Biochemist: The target is a putative regulatory protein from Escherichia coli, or possibly one domain of it.

Target sequence: MKRLRNKMTTEELAECLGVAKQTVNRWIREKGWKTEKFPGVKGGRARLILVDTQVCEFIQNTPSLP

Starting minibinder: SKEAELQKIAEDLLAEIEEELKKLKDSDSVAEAKEIISDIKNIKKKLGKISGKSSIFLDFMDKLLFAIEDLGLKKLAEKITNFINLVEKIFGQ

The predicted pose of the binder on its target:
């Protein structure tokens, strides 16, 4: 994992961390990560994950992640 | 069977979601709700049976969760979350 941005899609974060998208979706559900609607995407179903302190600490503290 | 039980739970949940979406009256929410209802009907037709093992169905349910959260429907969002977690517990993903 080379770079986290402040806001990332579930697809982008999953690729960055080398995990399945469904794993990231599960983390959002279980840990209550903040997300935003991605403006300009048809259907309104894409979400942007707010990569805040909670998310960064989870990543740093999970040994199996890069 | 576990698959038959999950199928019934999924069908009941989707019906509940459709009913609650039909109650929305705000003009912006009504447009979003109609699109969601259409998508629910389309996924039912494409899959024939709703399967908890289907990655296509689980991806749909996660996107549905996001759309329901955006509409502020917290009780429905919790039910969708519980259903997805149940499927993942039973089928190992």
């Amino acid at each position: 994992m080379k770079r986290l941005r402040n806001k990332m899609t579930t697809e982008e974060l999953a690729e960055c961390l080398g995990v399945a998208k469904q794993t990231v979706n599960r983390w959002i559900r279980e840990k209550g990560w903040k997300t935003e609607k991605f403006p300009g995407v048809k259907g309104g179903r894409a979400r942007l994950i707010l990569v805040d302190t909670q998310v960064c600490e989870f990543i740093q503290n999970t040994p199996s992640l890069p | 069977s576990k698959e038959a039980e999950l199928q019934k739970i999924a069908e009941d949940l989707l019906a509940e979601i459709e009913e609650e979406l039909k109650k929305l009256k705000d003009s912006d929410s009504v447009a979003e709700a109609k699109e969601i209802i259409s998508d629910i009907k389309n996924i039912k037709k494409k899959l024939g049976k709703i399967s908890g093992k289907s990655s296509i169905f689980l991806d749909f349910m996660d996107k549905l969760l996001f759309a329901i959260e955006d509409l502020g429907l917290k009780k429905l969002a919790e039910k969708i979350t519980n259903f997805i977690n149940l499927v993942e517990k039973i089928f190992g993903q």

Structural biologist: All structures here are models, and every effect on binding is a computed estimate that has not been tested by experiment.

Biochemist: The first mutant is L65W, in the binder's third helix. What does Leu65 touch?

Structural biologist: That is unknown, because the starting design cannot be placed reliably on the target. The mutant is predicted to bind better and becomes the reference, the design we build on and compare with. Trp65 lies against the target's Ile28 and Arg29. Its broad ring probably anchors the binder by covering the isoleucine and the hydrocarbon part of the arginine.

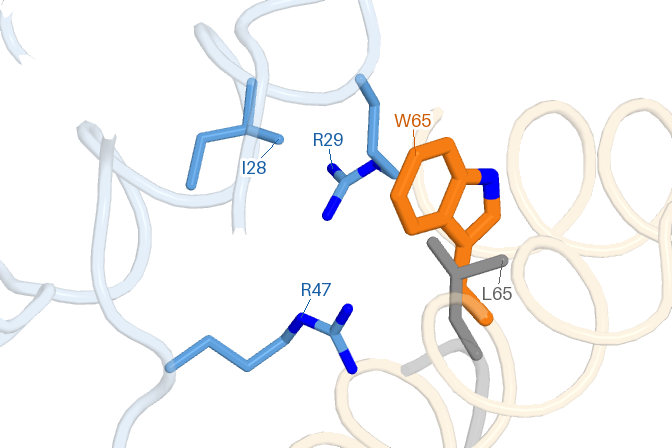
L65W with target Ile28, Arg29 and Arg47; close-ups show old side chains in gray, new ones in orange and target residues in blue. Throughout, dashed lines are the polar contacts of just the one model drawn; the text follows the consensus of the predictions, so the two can differ.

Biochemist: What about Q93R, at the binder's tail, where Gln93 has no regular partner on the target?

Structural biologist: Predicted affinity is essentially unchanged, so Gln93 stays. The arginine only grazes target Gln22, and binder Asp70 loses a contact with target Lys37. A flexible chain end probably has little to contribute.

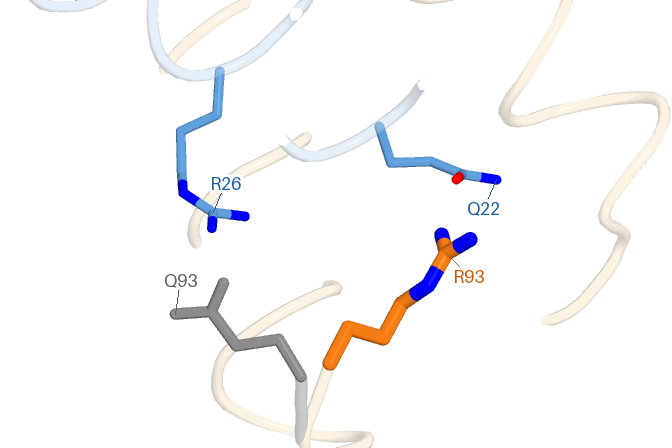
Binder replacement Q93R with target Gln22 and Arg26.

Biochemist: Binder Phe66, in helix 3, rests against the target's Ile28 and Arg47. What does F66K do?

Structural biologist: It is predicted to bind far worse, and the models no longer settle on a binding position. Lysine gives up the ring and would bring positive charge near target Arg47. Either could be costly.

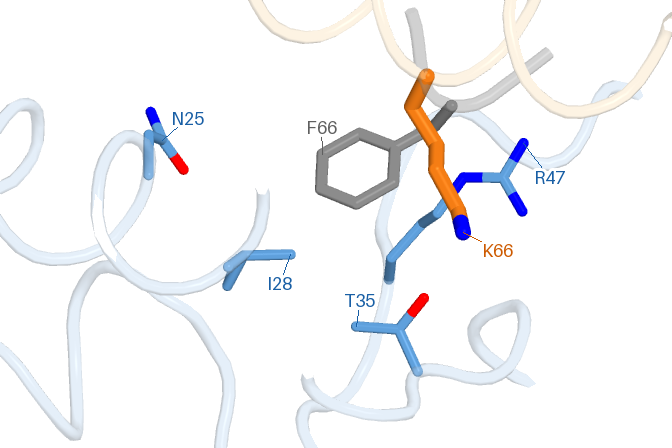
F66K beside target Asn25, Ile28, Thr35 and Arg47.

Biochemist: And the opposite charge, F66E, in place of that same ring?

Structural biologist: Again predicted affinity falls steeply, with no dependable placement. Glutamate could in principle pair with target Arg47, yet both charges fare badly. I infer that this site needs a large, mostly nonpolar surface against target Ile28. Phe66 stays.

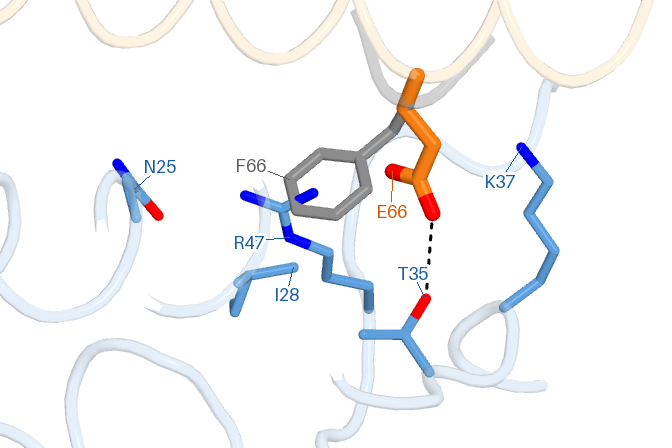
F66E among target Asn25, Ile28, Thr35, Lys37 and Arg47.

Biochemist: In helix 4, binder Ile84 leans on target Arg29. How does I84E fare?

Structural biologist: Predicted affinity falls, and the binder's position becomes uncertain. An acid beside an arginine sounds attractive, but isoleucine probably serves by fitting against the arginine's nonpolar stem, which glutamate would do poorly.

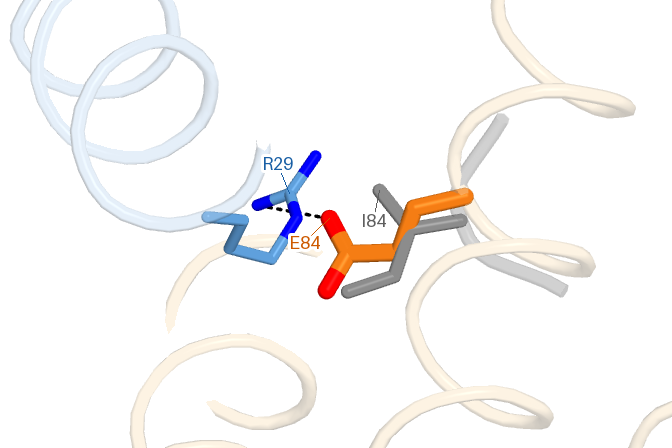
Binder replacement I84E next to target Arg29.

Biochemist: One turn away, binder Thr81 just brushes that arginine. What happens with T81E?

Structural biologist: This mutant is also predicted to bind worse and has no well-defined complex. The weak original contact does little to explain that, though glutamate may be too long, or its charge poorly placed.

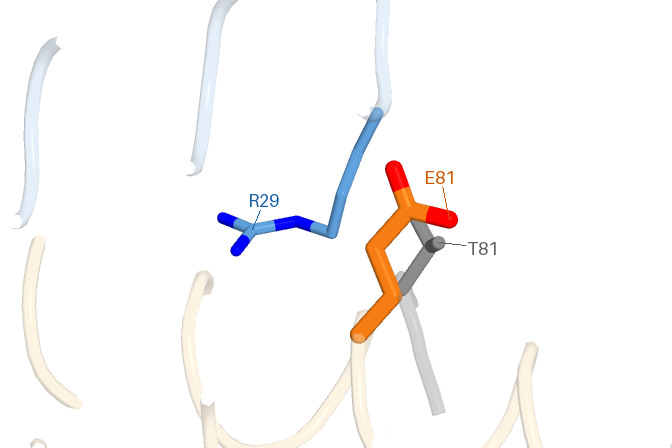
Target Arg29 and binder replacement T81E.

Biochemist: Further along helix 4, binder Glu88 makes light contact with target Arg26 and Arg29. What of E88R?

Structural biologist: Predicted affinity drops, and the docking becomes unreliable. Putting a positive charge near two arginines probably turns attraction into repulsion. The L65W design remains the reference.

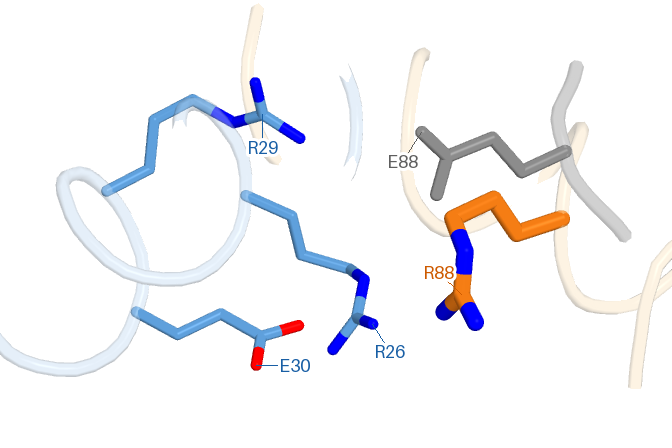
E88R with target Arg26, Arg29 and Glu30.

Biochemist: Next is D62Q, in helix 3. Binder Asp62 sits against target Asn25, hydrogen-bonds to it, and forms a salt bridge with target Arg29.

Structural biologist: The mutant is predicted to bind better and is the new reference. Gln62 keeps touching Asn25 and hydrogen-bonds to Arg29. Binder Thr81 now settles against Arg29 too, while binder Asp70 loses its contact with target Lys37. Perhaps the longer, neutral side chain lets that arginine fit better among its neighbors. A salt bridge need not be the best option.

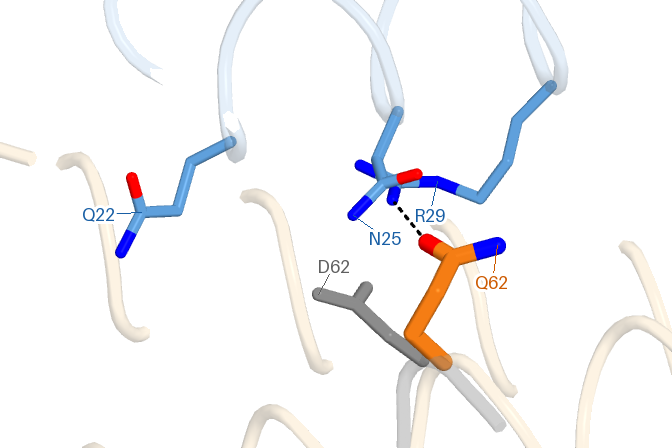
D62Q near target Gln22, Asn25 and Arg29.

Biochemist: In this reference, binder Glu88 forms a salt bridge with target Arg26. What does E88F give?

Structural biologist: A large fall in predicted affinity, and no trustworthy arrangement of the two chains. Aromatic rings can stack on arginine, but since both phenylalanine and arginine do poorly here, the negative charge seems to be what counts.

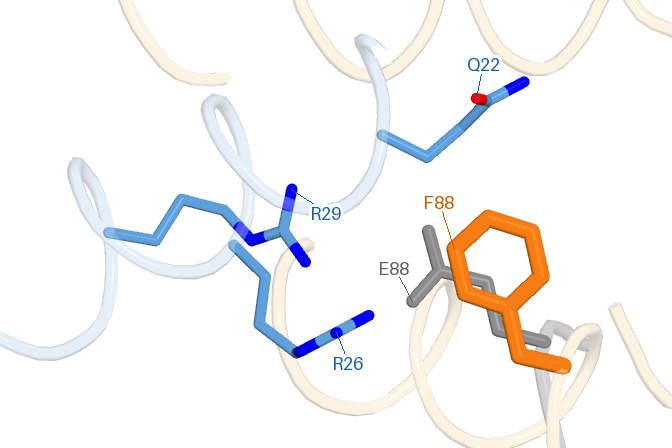
E88F laid onto the reference pose, with target Gln22, Arg26 and Arg29.

Biochemist: Now a pair in helix 3, D59W and W65D. Binder Asp59 has a salt bridge to target Lys21, and binder Trp65 covers target Ile28 and Arg29.

Structural biologist: Together they are predicted to bind much worse, leaving the binder without a clear position. Removing the tryptophan is a likely cause, given what it does alone in the first mutant. But the salt bridge goes too, and I cannot separate the costs.

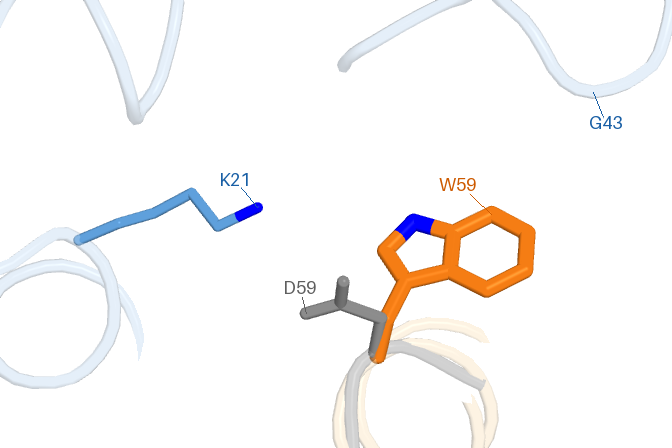
D59W overlaid on the reference pose, with target Lys21 and Gly43.

Biochemist: What about D70Q with E88R? Binder Asp70, in helix 3, pairs with target Arg47, and binder Glu88 with target Arg26.

Structural biologist: Predicted affinity falls sharply, and no convincing complex emerges. Two salt bridges are removed at once. E88R is already unfavorable alone on an earlier reference, so the share due to D70Q is unclear. Neither is kept.

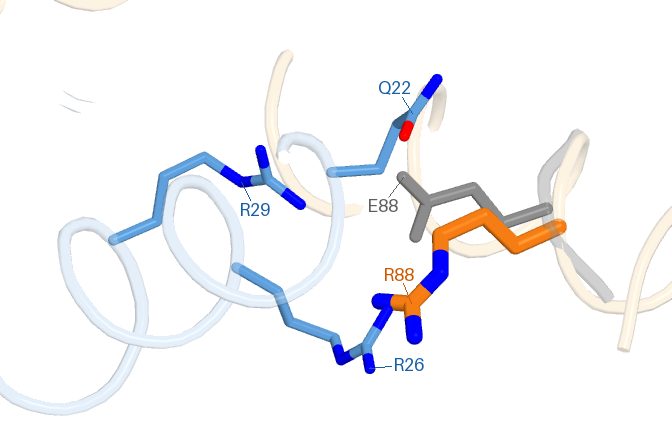
E88R superimposed on the reference pose, with target Gln22, Arg26 and Arg29.

Biochemist: Then come K63E and T81N. Binder Lys63, in helix 3, has no consistent target contact, while binder Thr81 lies against target Arg29.

Structural biologist: Predicted affinity rises, and both go into the reference. Glu63 lightly touches target Arg45. Asn81 stays against Arg29 and hydrogen-bonds to it and to target Glu30, and binder Asn85 also gains a hydrogen bond to Glu30. A short amide can donate and accept hydrogen bonds, so it may suit this mixed-charge spot in a way glutamate does not. An acid near Arg45 is plausible too, so neither replacement gets sole credit.

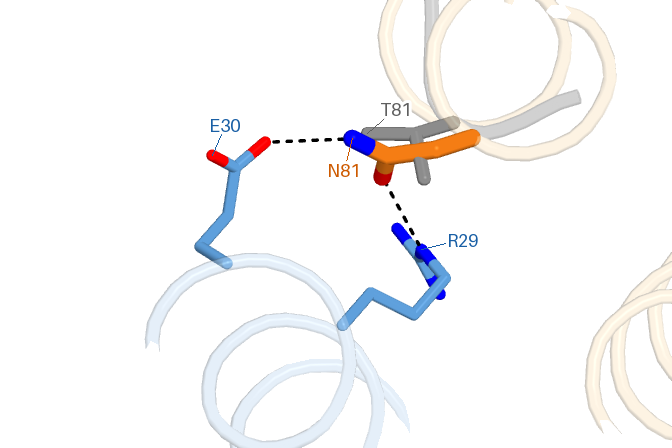
T81N with target Arg29 and Glu30.

Biochemist: How about D39Y and D70F? Binder Asp39, in helix 2, has no stable partner, and binder Asp70 has its salt bridge to target Arg47.

Structural biologist: That mutant is predicted to bind worse. The binder shifts, Tyr39 meets target Arg45, and binder Gln62 moves against target Arg29, but Phe70 makes no lasting contact. The new packing may not make up for the lost salt bridge and two fewer acids facing a basic surface.

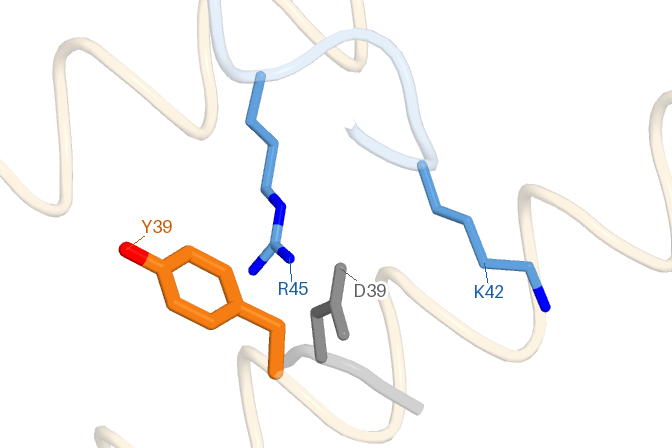
D39Y near target Lys42 and Arg45.

Biochemist: The next mutant combines E63D, I84Y and E88R. Binder Glu63 skims target Arg45, Ile84 rests on target Arg29, and Glu88 now bridges to target Arg26 and Arg29.

Structural biologist: Down goes the predicted affinity. Asp63 contacts Arg45, and Tyr84 still lies on Arg29. Arg88 finds a salt bridge with target Glu30 but presses close to the like-charged Arg26. Binder Asn81 and Asn85 lose their hydrogen bonds to Glu30, and Asn85 loses one to Arg29. Repulsion and this disrupted network are likely culprits, though the three replacements cannot be judged separately.

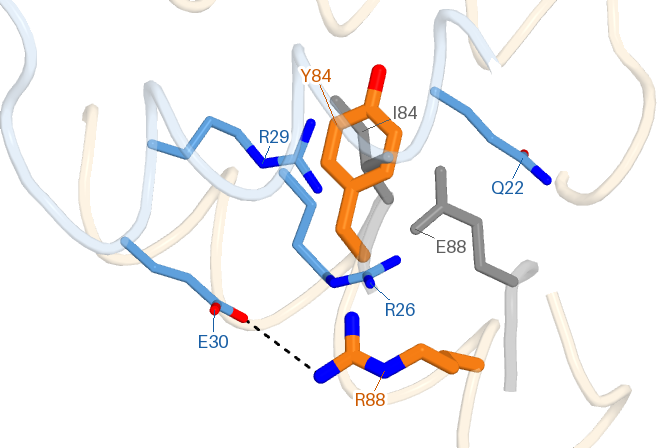
E88R and I84Y with target Gln22, Arg26, Arg29 and Glu30.

Biochemist: E32D and Q62S both shorten side chains. Binder Glu32, in helix 2, pairs with target Lys37, while binder Gln62 touches target Asn25 and hydrogen-bonds to Arg29.

Structural biologist: The pair is predicted to bind worse, so the reference stands. Asp32 no longer holds Lys37, Ser62 hardly reaches Asn25 or Arg29, and binder Asn81 loses its hydrogen bond to target Glu30. Reach probably matters at one or both positions, even with charge or polarity preserved.

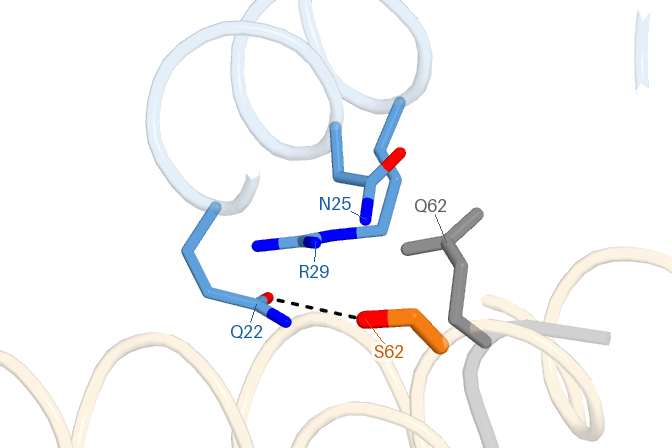
Q62S with target Gln22, Asn25 and Arg29.

Biochemist: What do L47D, F66Y and E78K do? Binder Leu47, in a loop, and Glu78, in helix 4, make no regular target contact. Binder Phe66 sits against target Ile28, Thr35 and Arg47.

Structural biologist: The triple mutant is predicted to bind better and becomes the reference. Tyr66 keeps the same three partners, consistent with a need for a ring there, while Asp47 and Lys78 still have none. Binder Glu32 and Ile36 gain contact with target Arg45, and binder Glu35 forms a salt bridge to it, although the hydrogen bond from binder Asn81 to target Glu30 is lost. Closer engagement of helix 2 may explain the gain, but the contacts do not reveal which replacement causes it.

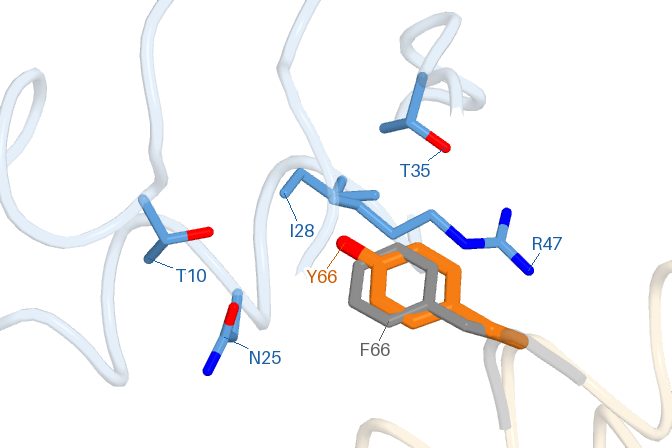
F66Y among target Thr10, Asn25, Ile28, Thr35 and Arg47.

Biochemist: In helix 3, binder Leu58 lies against target Gln22. What is the effect of L58Q?

Structural biologist: Predicted affinity holds about level, and Leu58 is retained. Gln58 makes only a glancing contact with Gln22, and binder Asp59 loses its hydrogen bond to that residue. These contacts seem to contribute little.

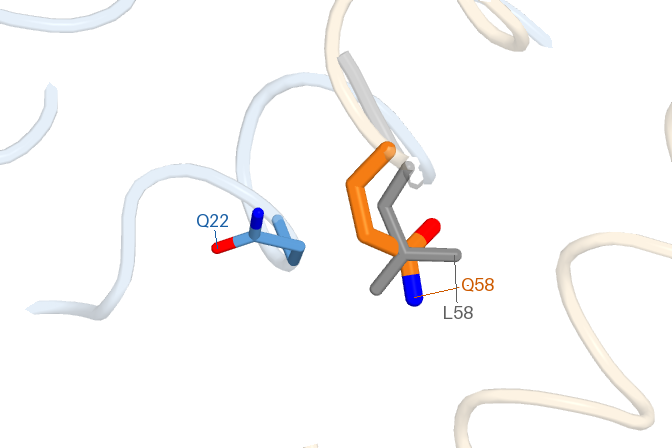
Binder replacement L58Q beside target Gln22.

Biochemist: And E32F with E88R? Binder Glu32 pairs with target Lys37 and touches Arg45, and binder Glu88 pairs with target Arg26.

Structural biologist: This mutant is predicted to bind far worse, and its placement is unresolved. Losing two salt bridges and adding a positive charge is the probable reason, but the effect of E32F alone is unknown.

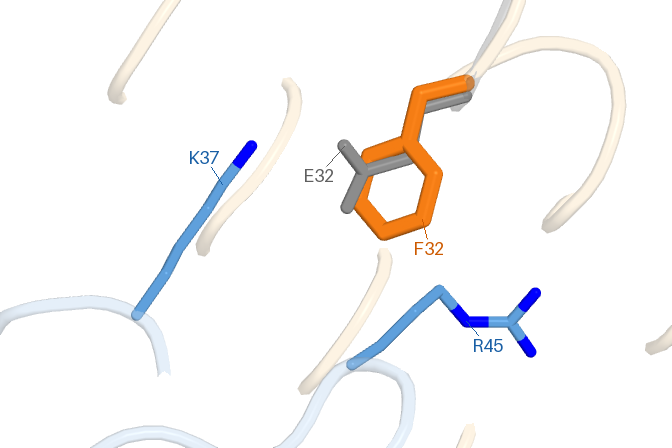
E32F laid onto the reference pose, with target Lys37 and Arg45.

Biochemist: Which design comes out best overall?

Structural biologist: The current reference, carrying L47D, D62Q, K63E, L65W, F66Y, E78K and T81N. It is predicted to bind far better than the start, and its interface is modeled with confidence.

Final sequence: SKEAELQKIAEDLLAEIEEELKKLKDSDSVAEAKEIISDIKNIKKKDGKISGKSSIFLDFMQELWYAIEDLGLKKLAKKINNFINLVEKIFGQ

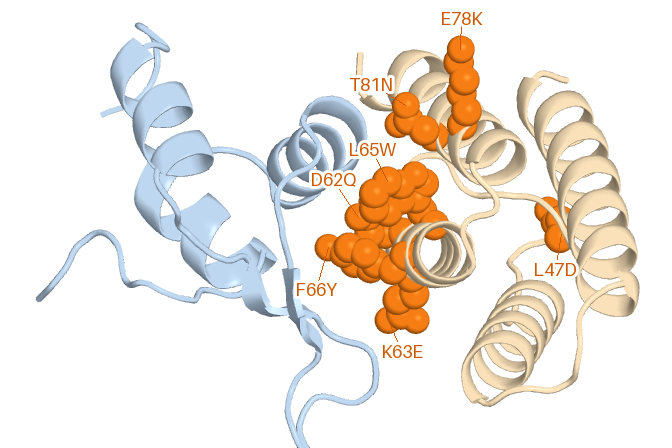
The whole final complex, with the target pale blue, the binder pale orange and side chains that differ from the start as orange spheres.

Biochemist: So what does this target want from a binder?

Structural biologist: The predictions favor an aromatic center on helix 3: binder Trp65 against target Arg29, and tyrosine or phenylalanine at binder position 66 against target Ile28, Thr35 and Arg47. Around Arg29 they favor neutral side chains. Binder Ile84 supplies nonpolar contact, and the amides Gln62, Asn81 and Asn85 supply hydrogen bonds, with Asn85 also reaching target Glu30.

Around that center, acids meet the target's basic residues. Binder Glu88 pairs with target Arg26, Asp70 with Arg47, Asp59 with Lys21 and Glu32 with Lys37, while binder Glu35, Asp39 and Glu63 gather at target Arg45. Of these acids, only Glu88 has support from single replacements.

The models argue against either charge at binder position 66, glutamate at 81 or 84, and arginine or phenylalanine at 88. Shortening the side chains at 32 and 62 together is also unfavorable. A nearby arginine is not enough reason to add an acid: the predictions favor charge pairs at the rim, with rings, nonpolar contact and neutral hydrogen bonds in the middle.